# Substitutions in an antibody Fv against a Mesorhizobium nuclear transport factor 2 family protein

Target sequence: MSQTDEGLISAAVERYILAMSVADEEGLRSIFHPSASVIGNYQNAVEWLSVDAYVGEVLGAGLPPNHGPSWTISLIDVTNDAGIVKIENEFGSMKFTDYLSLLKISGEWKIVSKLYHLHQ

Starting Fv: VH: QVQLVQSGAEVKKTGSSVKVSCKASGYTSTAYFVHWVRQAPGQALEWMGHFFLAEDETKYNDKFKGRVTLTVDRSMSTAYMELSSLRSEDTAMYYCKTNYKRSSYWGQGTMVTVSS VL: DIVMTQSPDSLAVSLGERATINCKSSQSLLDPYLKLNRLTWYQQKPGQPPKLLIYWVSYRASGVPDRFSGSGSGTDFTLTISSLQAEDVAVYYCQNFNLRRLTFGQGTKVEIK

A model of the two together, with the target as the first chain:
Amino acid sequence: MSQTDEGLISAAVERYILAMSVADEEGLRSIFHPSASVIGNYQNAVEWLSVDAYVGEVLGAGLPPNHGPSWTISLIDVTNDAGIVKIENEFGSMKFTDYLSLLKISGEWKIVSKLYHLHQ
Amino acid sequence: QVQLVQSGAEVKKTGSSVKVSCKASGYTSTAYFVHWVRQAPGQALEWMGHFFLAEDETKYNDKFKGRVTLTVDRSMSTAYMELSSLRSEDTAMYYCKTNYKRSSYWGQGTMVTVSS
Amino acid sequence: DIVMTQSPDSLAVSLGERATINCKSSQSLLDPYLKLNRLTWYQQKPGQPPKLLIYWVSYRASGVPDRFSGSGSGTDFTLTISSLQAEDVAVYYCQNFNLRRLTFGQGTKVEIK
């Protein structure tokens, strides 16, 4: 295989961003491990969501279509089958930082944790 | 694609209970909210509560807390709203609704008439 | 709870003329993190359930004609029908949207003059 693990993780990040931008349930579920957690502070409370709850909130929020999401990977660190990614991204007027933990399972990188910060 | 079909009209006496069903189709996921909203004749829409399937979470409007019970039968893809200790003021059209992406889906409504 | 107040309660507008409906919330609907206002408009025709018209203040739902537009921010919002058509006779509701809590305005009935 000519692809690096960093390249594969970068592709997974792109899929995650694009799935979020159009509320693509199947896309999100394909990228997240079913037992993953989405964690961050929102509306003065800690969110600690299962994948089902996270997908439900994305689907239910009905955010406007994002015509051109912008993101920058500021860190990728890979050790064999484990990796982390730090992403700075803008979604419309929202700016947030994602810390993703990923695990390679059966040749595919899955997000096992998303820790986010939503900037004011 | 998403469709919500509610049970038929009910006529009830004060002091009794009513249970309205809302069957969903077009969903393959448990990742959604089912809201219940009522509308008395000629009146505004009034939110009663919701059930969040992903976490088996319920939340009620304090006005109805203690009289409303929301449940889901996942095997039948059906949500239920039960309102107890009925009063004449509970005469209304009762709706289930959900949002899916950028769309809002409403059931056809269930008229509940409460008389003494 | 956030109280949603619409004005007027009813209005009569000639065909082809502009109809304007106002909605005021008791608290700001601006989400400081999402930087979007949690305001939705519904159209309800007699004997029908409400139909989504506008979401997040100004975005038209699929299939909604261009004559419908929404504006506003914070606590003050407006639904405008630029050229009223016969099929627009309905009651219009504003709504504070939250996945876990919904609150509605009292409604505005729009009729043909």

The site on this nuclear transport factor 2 family protein centred on a helix spanning Asp52 to Ala61 and the following loop, Gly62 to Pro65. In the starting model, heavy-chain CDR-H2 and light-chain CDR-L3 lay against the helix, while CDR-H3 and CDR-L2 met its end and the loop. Light-chain CDR-L1 reached a neighbouring patch that included target Tyr42, Gln43, Met94, Leu118 and Gln120.

All structures and binding effects described here were computed, and none was measured. Residues are numbered sequentially along each chain, not by an antibody scheme. Each mutant was compared with the parent sequence, meaning the best design up to that point.

Mutant 1. Heavy-chain R102W replaced a CDR-H3 arginine that lay along target Gly62, Leu63, Pro64 and Pro65. The substitution was predicted to strengthen binding, and the mutant became the parent sequence. Tryptophan kept those contacts, reached target Val22 and hydrogen-bonded to the Leu63 backbone. Heavy-chain Lys101 also gained a hydrogen bond to the backbone of target Ala23. The indole probably suited this loop by offering both a nonpolar face and a hydrogen-bond donor without a charge.

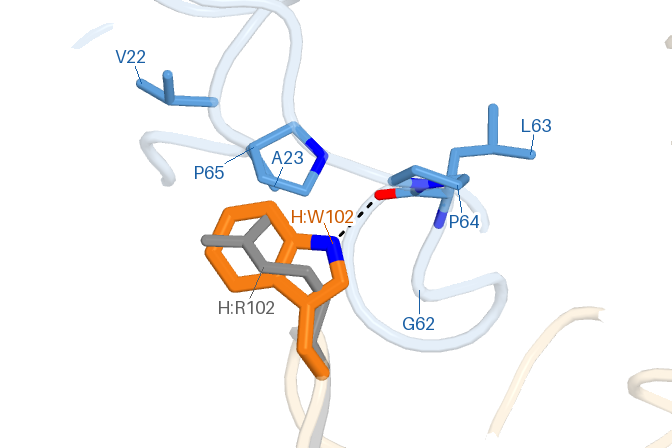
Heavy-chain R102W beside target Val22, Ala23 and Gly62 to Pro65, with the old side chain in gray, the new one in orange and target residues in blue. Dashes in these pictures mark polar contacts in a single prediction; the description keeps to bonds found in a majority of the models.

Mutant 2. Light-chain Y33Q changed a CDR-L1 tyrosine that rested against target Tyr42, Gln43, Leu118 and Gln120. The mutant ranked far lower and was dropped. It could not be placed reliably on the target, so its contacts were unknown. Loss of the ring's broad packing surface may have been costly in this version of the loop.

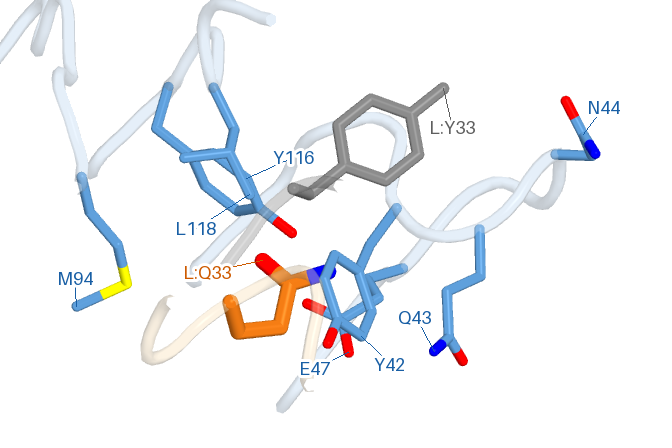
Light-chain Y33Q laid onto the parent's pose, near target Tyr42, Gln43, Met94 and Leu118.

Mutant 3. In CDR-L2, light-chain Y59R put arginine in place of a tyrosine that contacted target Pro64. This was predicted to weaken binding greatly, and the parent sequence stood. No dependable binding geometry emerged. Aromatic rings often stack well on proline, and a flexible, charged side chain was plausibly a poor replacement.

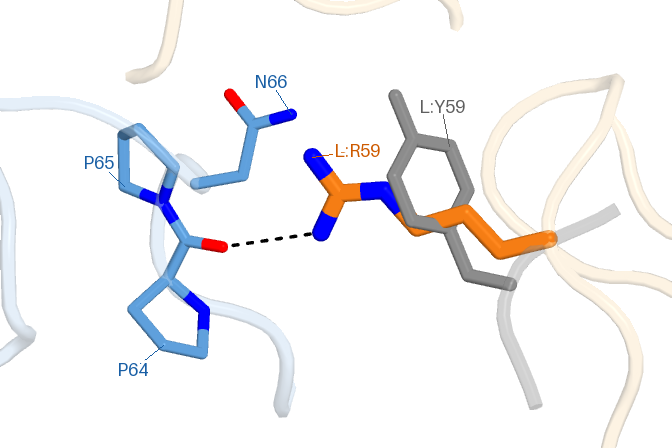
Light-chain Y59R with target Pro64, Pro65 and Asn66.

Mutant 4. Light-chain Y33L exchanged the tyrosine lying against target Tyr42, Gln43, Leu118 and Gln120 for leucine. It came out far behind in the prediction and was not kept. The modelled complex was too uncertain to interpret, but the result suggested that hydrophobicity alone could not replace the tyrosine's shape and reach.

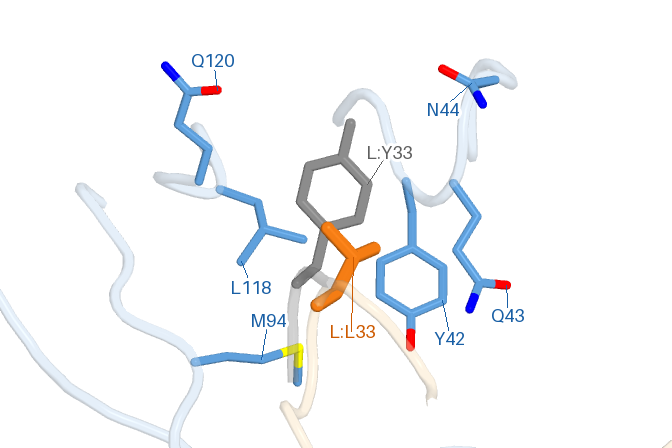
Light-chain Y33L with target Tyr42, Gln43, Leu118 and Gln120.

Mutant 5. Light-chain Y33D introduced a short acid in place of the same tyrosine, which touched target Tyr42, Gln43, Leu118 and Gln120. The substitution was predicted to be strongly deleterious, so tyrosine stayed. The Fv shifted, and the aspartate contacted target Met20, hydrogen-bonded to Tyr54 and formed a salt bridge with Lys114. The heavy chain gained hydrogen bonds but lost packing against target Ala53 and Leu59. The new polar contacts apparently did not make up for the disturbed fit.

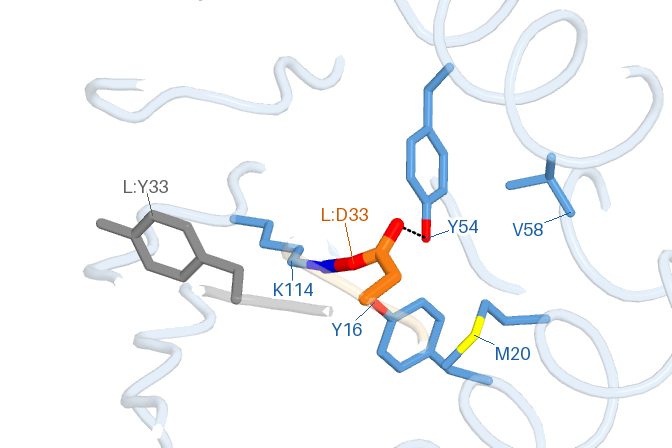
Light-chain Y33D, with the parent Fv laid onto the mutant's pose, near target Met20, Tyr54 and Lys114.

Mutant 6. Heavy-chain F33L altered a CDR-H1 phenylalanine that only grazed target Gly56 and Glu57. It was predicted to diminish binding sharply and was discarded. The mutant had no trustworthy placement, and such light contacts did not explain so large an effect. The ring may have helped support the surrounding antibody loops.

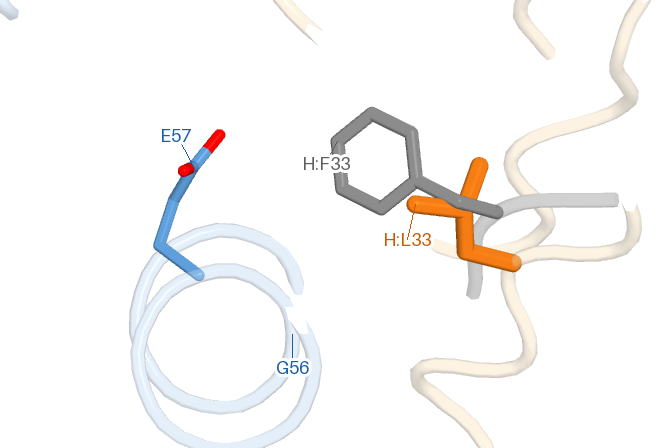
Heavy-chain F33L with target Gly56 and Glu57.

Mutant 7. Heavy-chain E55K reversed the charge of a CDR-H2 residue that sat against target Ala53. The mutant ranked far below the parent sequence, which was retained. Its position on the target was uncertain. The glutamate had made no salt bridge to the target, so its contacts offered no clear explanation.

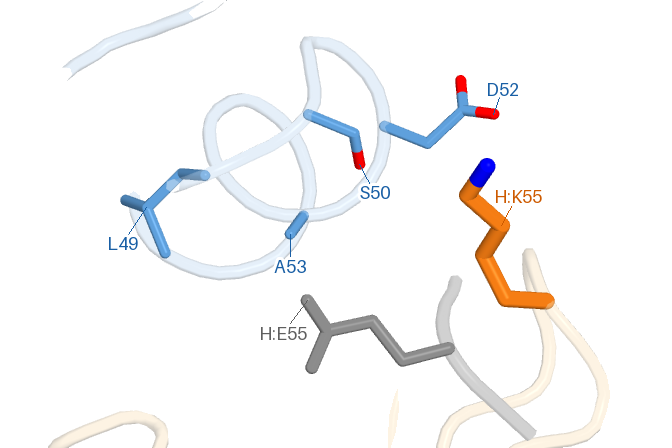
Heavy-chain E55K with target Leu49, Ser50, Asp52 and Ala53.

Mutant 8. Light-chain P32N replaced a CDR-L1 proline that had no consistent contact with the target. The mutant came out ahead in the prediction and became the parent sequence, now carrying heavy-chain R102W and light-chain P32N. The asparagine merely brushed target Gln120. Since proline restricts the backbone, its removal may have let the loop settle better, and the adjacent light-chain Tyr33 now hydrogen-bonded to target Gln120.

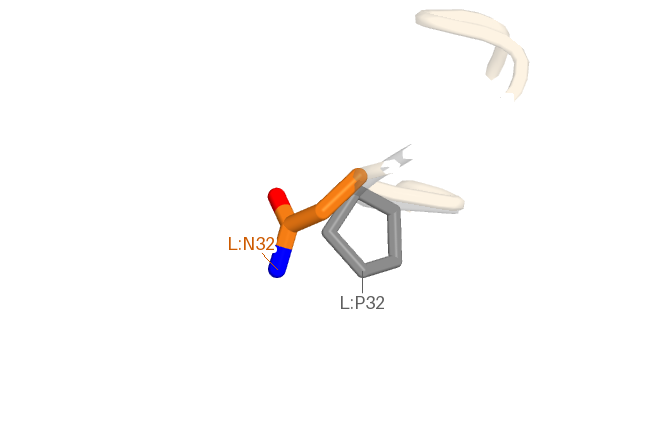
Light-chain P32N, with no target residue near enough to be drawn.

Mutant 9. Light-chain R38Q shortened and neutralised a CDR-L1 side chain that hydrogen-bonded to target Tyr42. The substitution was predicted to be about neutral and was not adopted. Glutamine made no lasting contact with the target. The arginine's hydrogen bond therefore seemed to contribute little, perhaps because water could take its place.

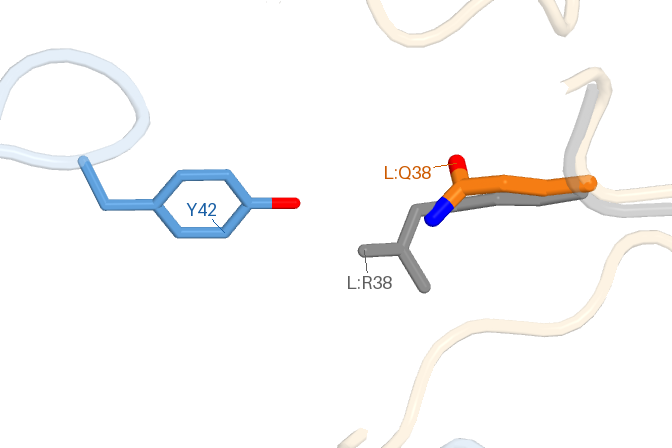
Light-chain R38Q with target Tyr42.

Mutant 10. Light-chain Y33Q was made again, this time next to light-chain Asn32. Here the tyrosine contacted target Tyr42, Gln43, Leu118 and Gln120, with a hydrogen bond to the last. The mutant ranked about level with the parent sequence, which stayed in place. Glutamine lay against target Tyr42 and Leu118 and hydrogen-bonded to the Gln43 backbone, while heavy-chain Trp102 picked up contact with target Pro64. Only light-chain P32N separated this sequence from mutant 2, so a less constrained loop may have allowed glutamine to find a useful position.

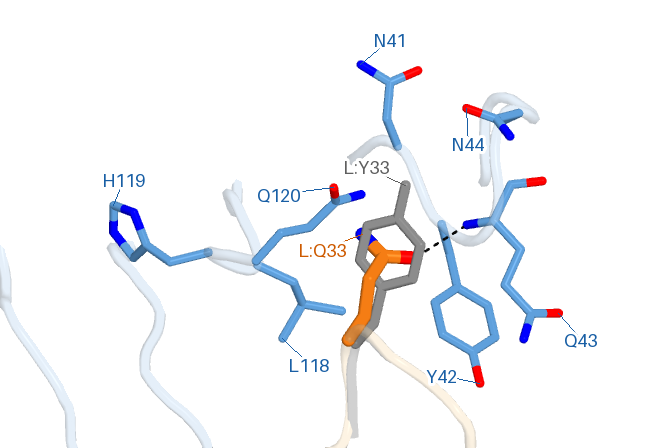
Light-chain Y33Q with target Tyr42, Gln43, Leu118 and Gln120.

Mutant 11. In CDR-L3, light-chain L99H replaced a leucine nestled against target Glu57, Gly60 and Ala61. It was predicted to weaken binding substantially and was set aside. Histidine hydrogen-bonded to Glu57 and still touched Gly60, but no longer Ala61. Elsewhere, hydrogen bonds were lost from heavy-chain Lys101 to target Ala23, heavy-chain Trp102 to target Leu63, and light-chain Asp31 to target Gln43. A rigid ring probably fitted the helix less well and unsettled the wider interface.

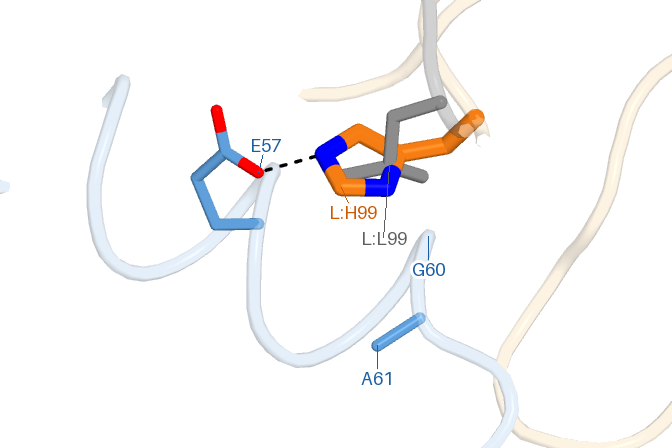
Light-chain L99H with target Glu57, Gly60 and Ala61.

Mutant 12. Light-chain F97K substituted lysine for the CDR-L3 phenylalanine that covered target Ala61. This mutant fell far behind in the prediction and was not carried forward. No reliable model of its complex was obtained. A likely cause was the placement of a charge against a small nonpolar surface, together with loss of the ring's packing.

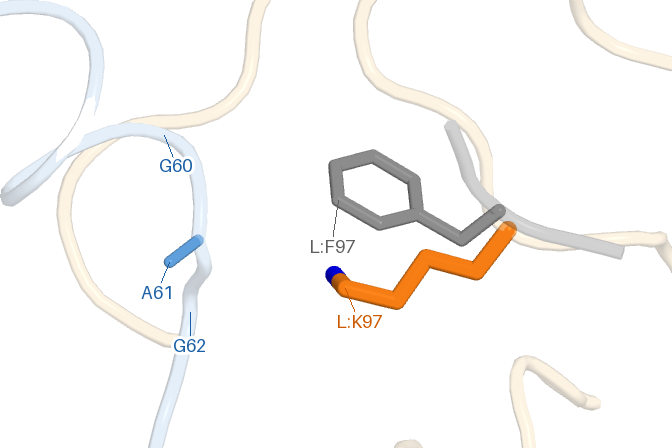
Light-chain F97K with target Gly60, Ala61 and Gly62.

Mutant 13. Light-chain L99F enlarged the leucine that met target Glu57, Gly60 and Ala61. The change was predicted to be highly deleterious, and leucine remained. Phenylalanine touched Glu57 and Ala61 but not Gly60, while heavy-chain Trp102 gained packing against target Leu63. Taken with the histidine result, this suggested that leucine's branched shape suited the helix better than a flat ring, whether polar or nonpolar.

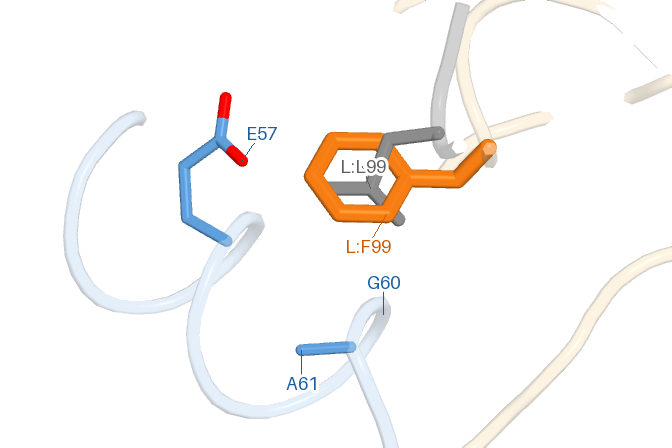
Light-chain L99F with target Glu57, Gly60 and Ala61.

Mutant 14. Heavy-chain V34I+W102Q combined substitutions in CDR-H1 and CDR-H3. The valine had no persistent target contact, whereas the tryptophan touched target Val22, Gly62 and Pro65 and hydrogen-bonded to the Leu63 backbone. The pair was predicted to boost binding, and both entered the parent sequence. The isoleucine also stayed off the target. Glutamine kept the Leu63 hydrogen bond and the Pro65 contact, and target Pro64 gained contact with light-chain Tyr55 while losing it with light-chain Leu36. A smaller neutral donor may have sufficed at the loop, and isoleucine may have improved internal packing, but neither substitution was tested alone.

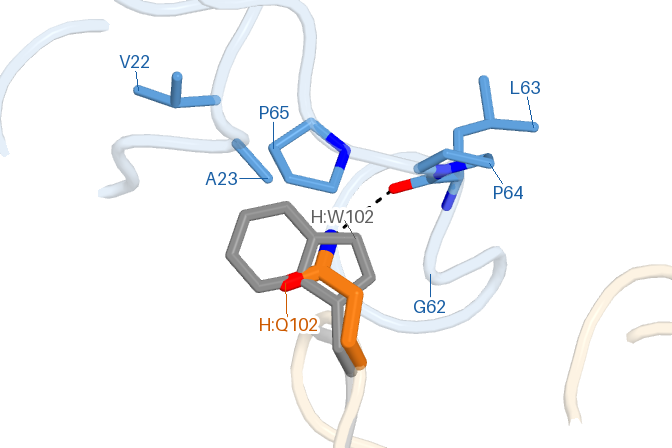
Heavy-chain W102Q with target Val22, Ala23 and Gly62 to Pro65.

Mutant 15. Heavy-chain N99Y placed tyrosine at a CDR-H3 position where asparagine touched target Gly60. The mutant ranked much lower, leaving the parent sequence unchanged. Tyrosine still met Gly60, but heavy-chain Lys101 lost its hydrogen bond to target Ala23. Packing was also lost between heavy-chain Phe33 and target Glu57, and between light-chain Asp31 and target Tyr42. The larger side chain probably crowded a spot where the Fv approached the helix closely.

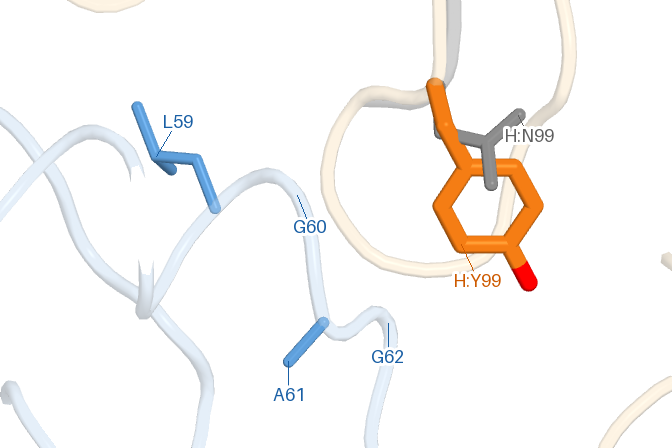
Heavy-chain N99Y with target Leu59, Gly60, Ala61 and Gly62.

The best design overall was mutant 14, which differed from the start by heavy-chain V34I+R102Q and light-chain P32N. It ranked far higher than the starting Fv, and its interface was predicted with confidence.

Final Fv: VH: QVQLVQSGAEVKKTGSSVKVSCKASGYTSTAYFIHWVRQAPGQALEWMGHFFLAEDETKYNDKFKGRVTLTVDRSMSTAYMELSSLRSEDTAMYYCKTNYKQSSYWGQGTMVTVSS VL: DIVMTQSPDSLAVSLGERATINCKSSQSLLDNYLKLNRLTWYQQKPGQPPKLLIYWVSYRASGVPDRFSGSGSGTDFTLTISSLQAEDVAVYYCQNFNLRRLTFGQGTKVEIK

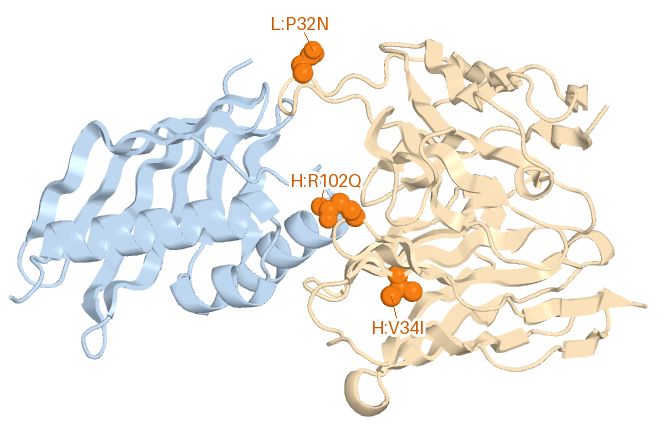
The whole final complex, with the target in pale blue, the Fv in pale orange and the side chains that differ from the start as orange spheres.

Along the target helix, the predictions favored closely fitting, uncharged side chains around Gly60 and Ala61: an aromatic at light-chain Phe97, a branched aliphatic at light-chain Leu99 and a compact residue at heavy-chain Asn99. They also favored keeping heavy-chain Phe33 and Glu55, despite their modest contacts. At the following loop, they favored an aromatic light-chain Tyr59 against target Pro64 and a neutral donor to the target Leu63 backbone at heavy-chain position 102, either tryptophan or, together with heavy-chain Ile34, glutamine. Backbone hydrogen bonds to the target from heavy-chain Lys101 and light-chain Trp56, and a salt bridge from light-chain Arg100 to target Glu57, also featured in the final model but were never tested by substitution.

At the target Tyr42 patch, the predictions favored asparagine over proline at light-chain position 32 and tyrosine at position 33, where glutamine was tolerated only beside that asparagine. They disfavored trading interface aromatics for leucine or charged residues, reversing the charge at heavy-chain Glu55, and introducing rings at either chain's position 99 beside target Gly60.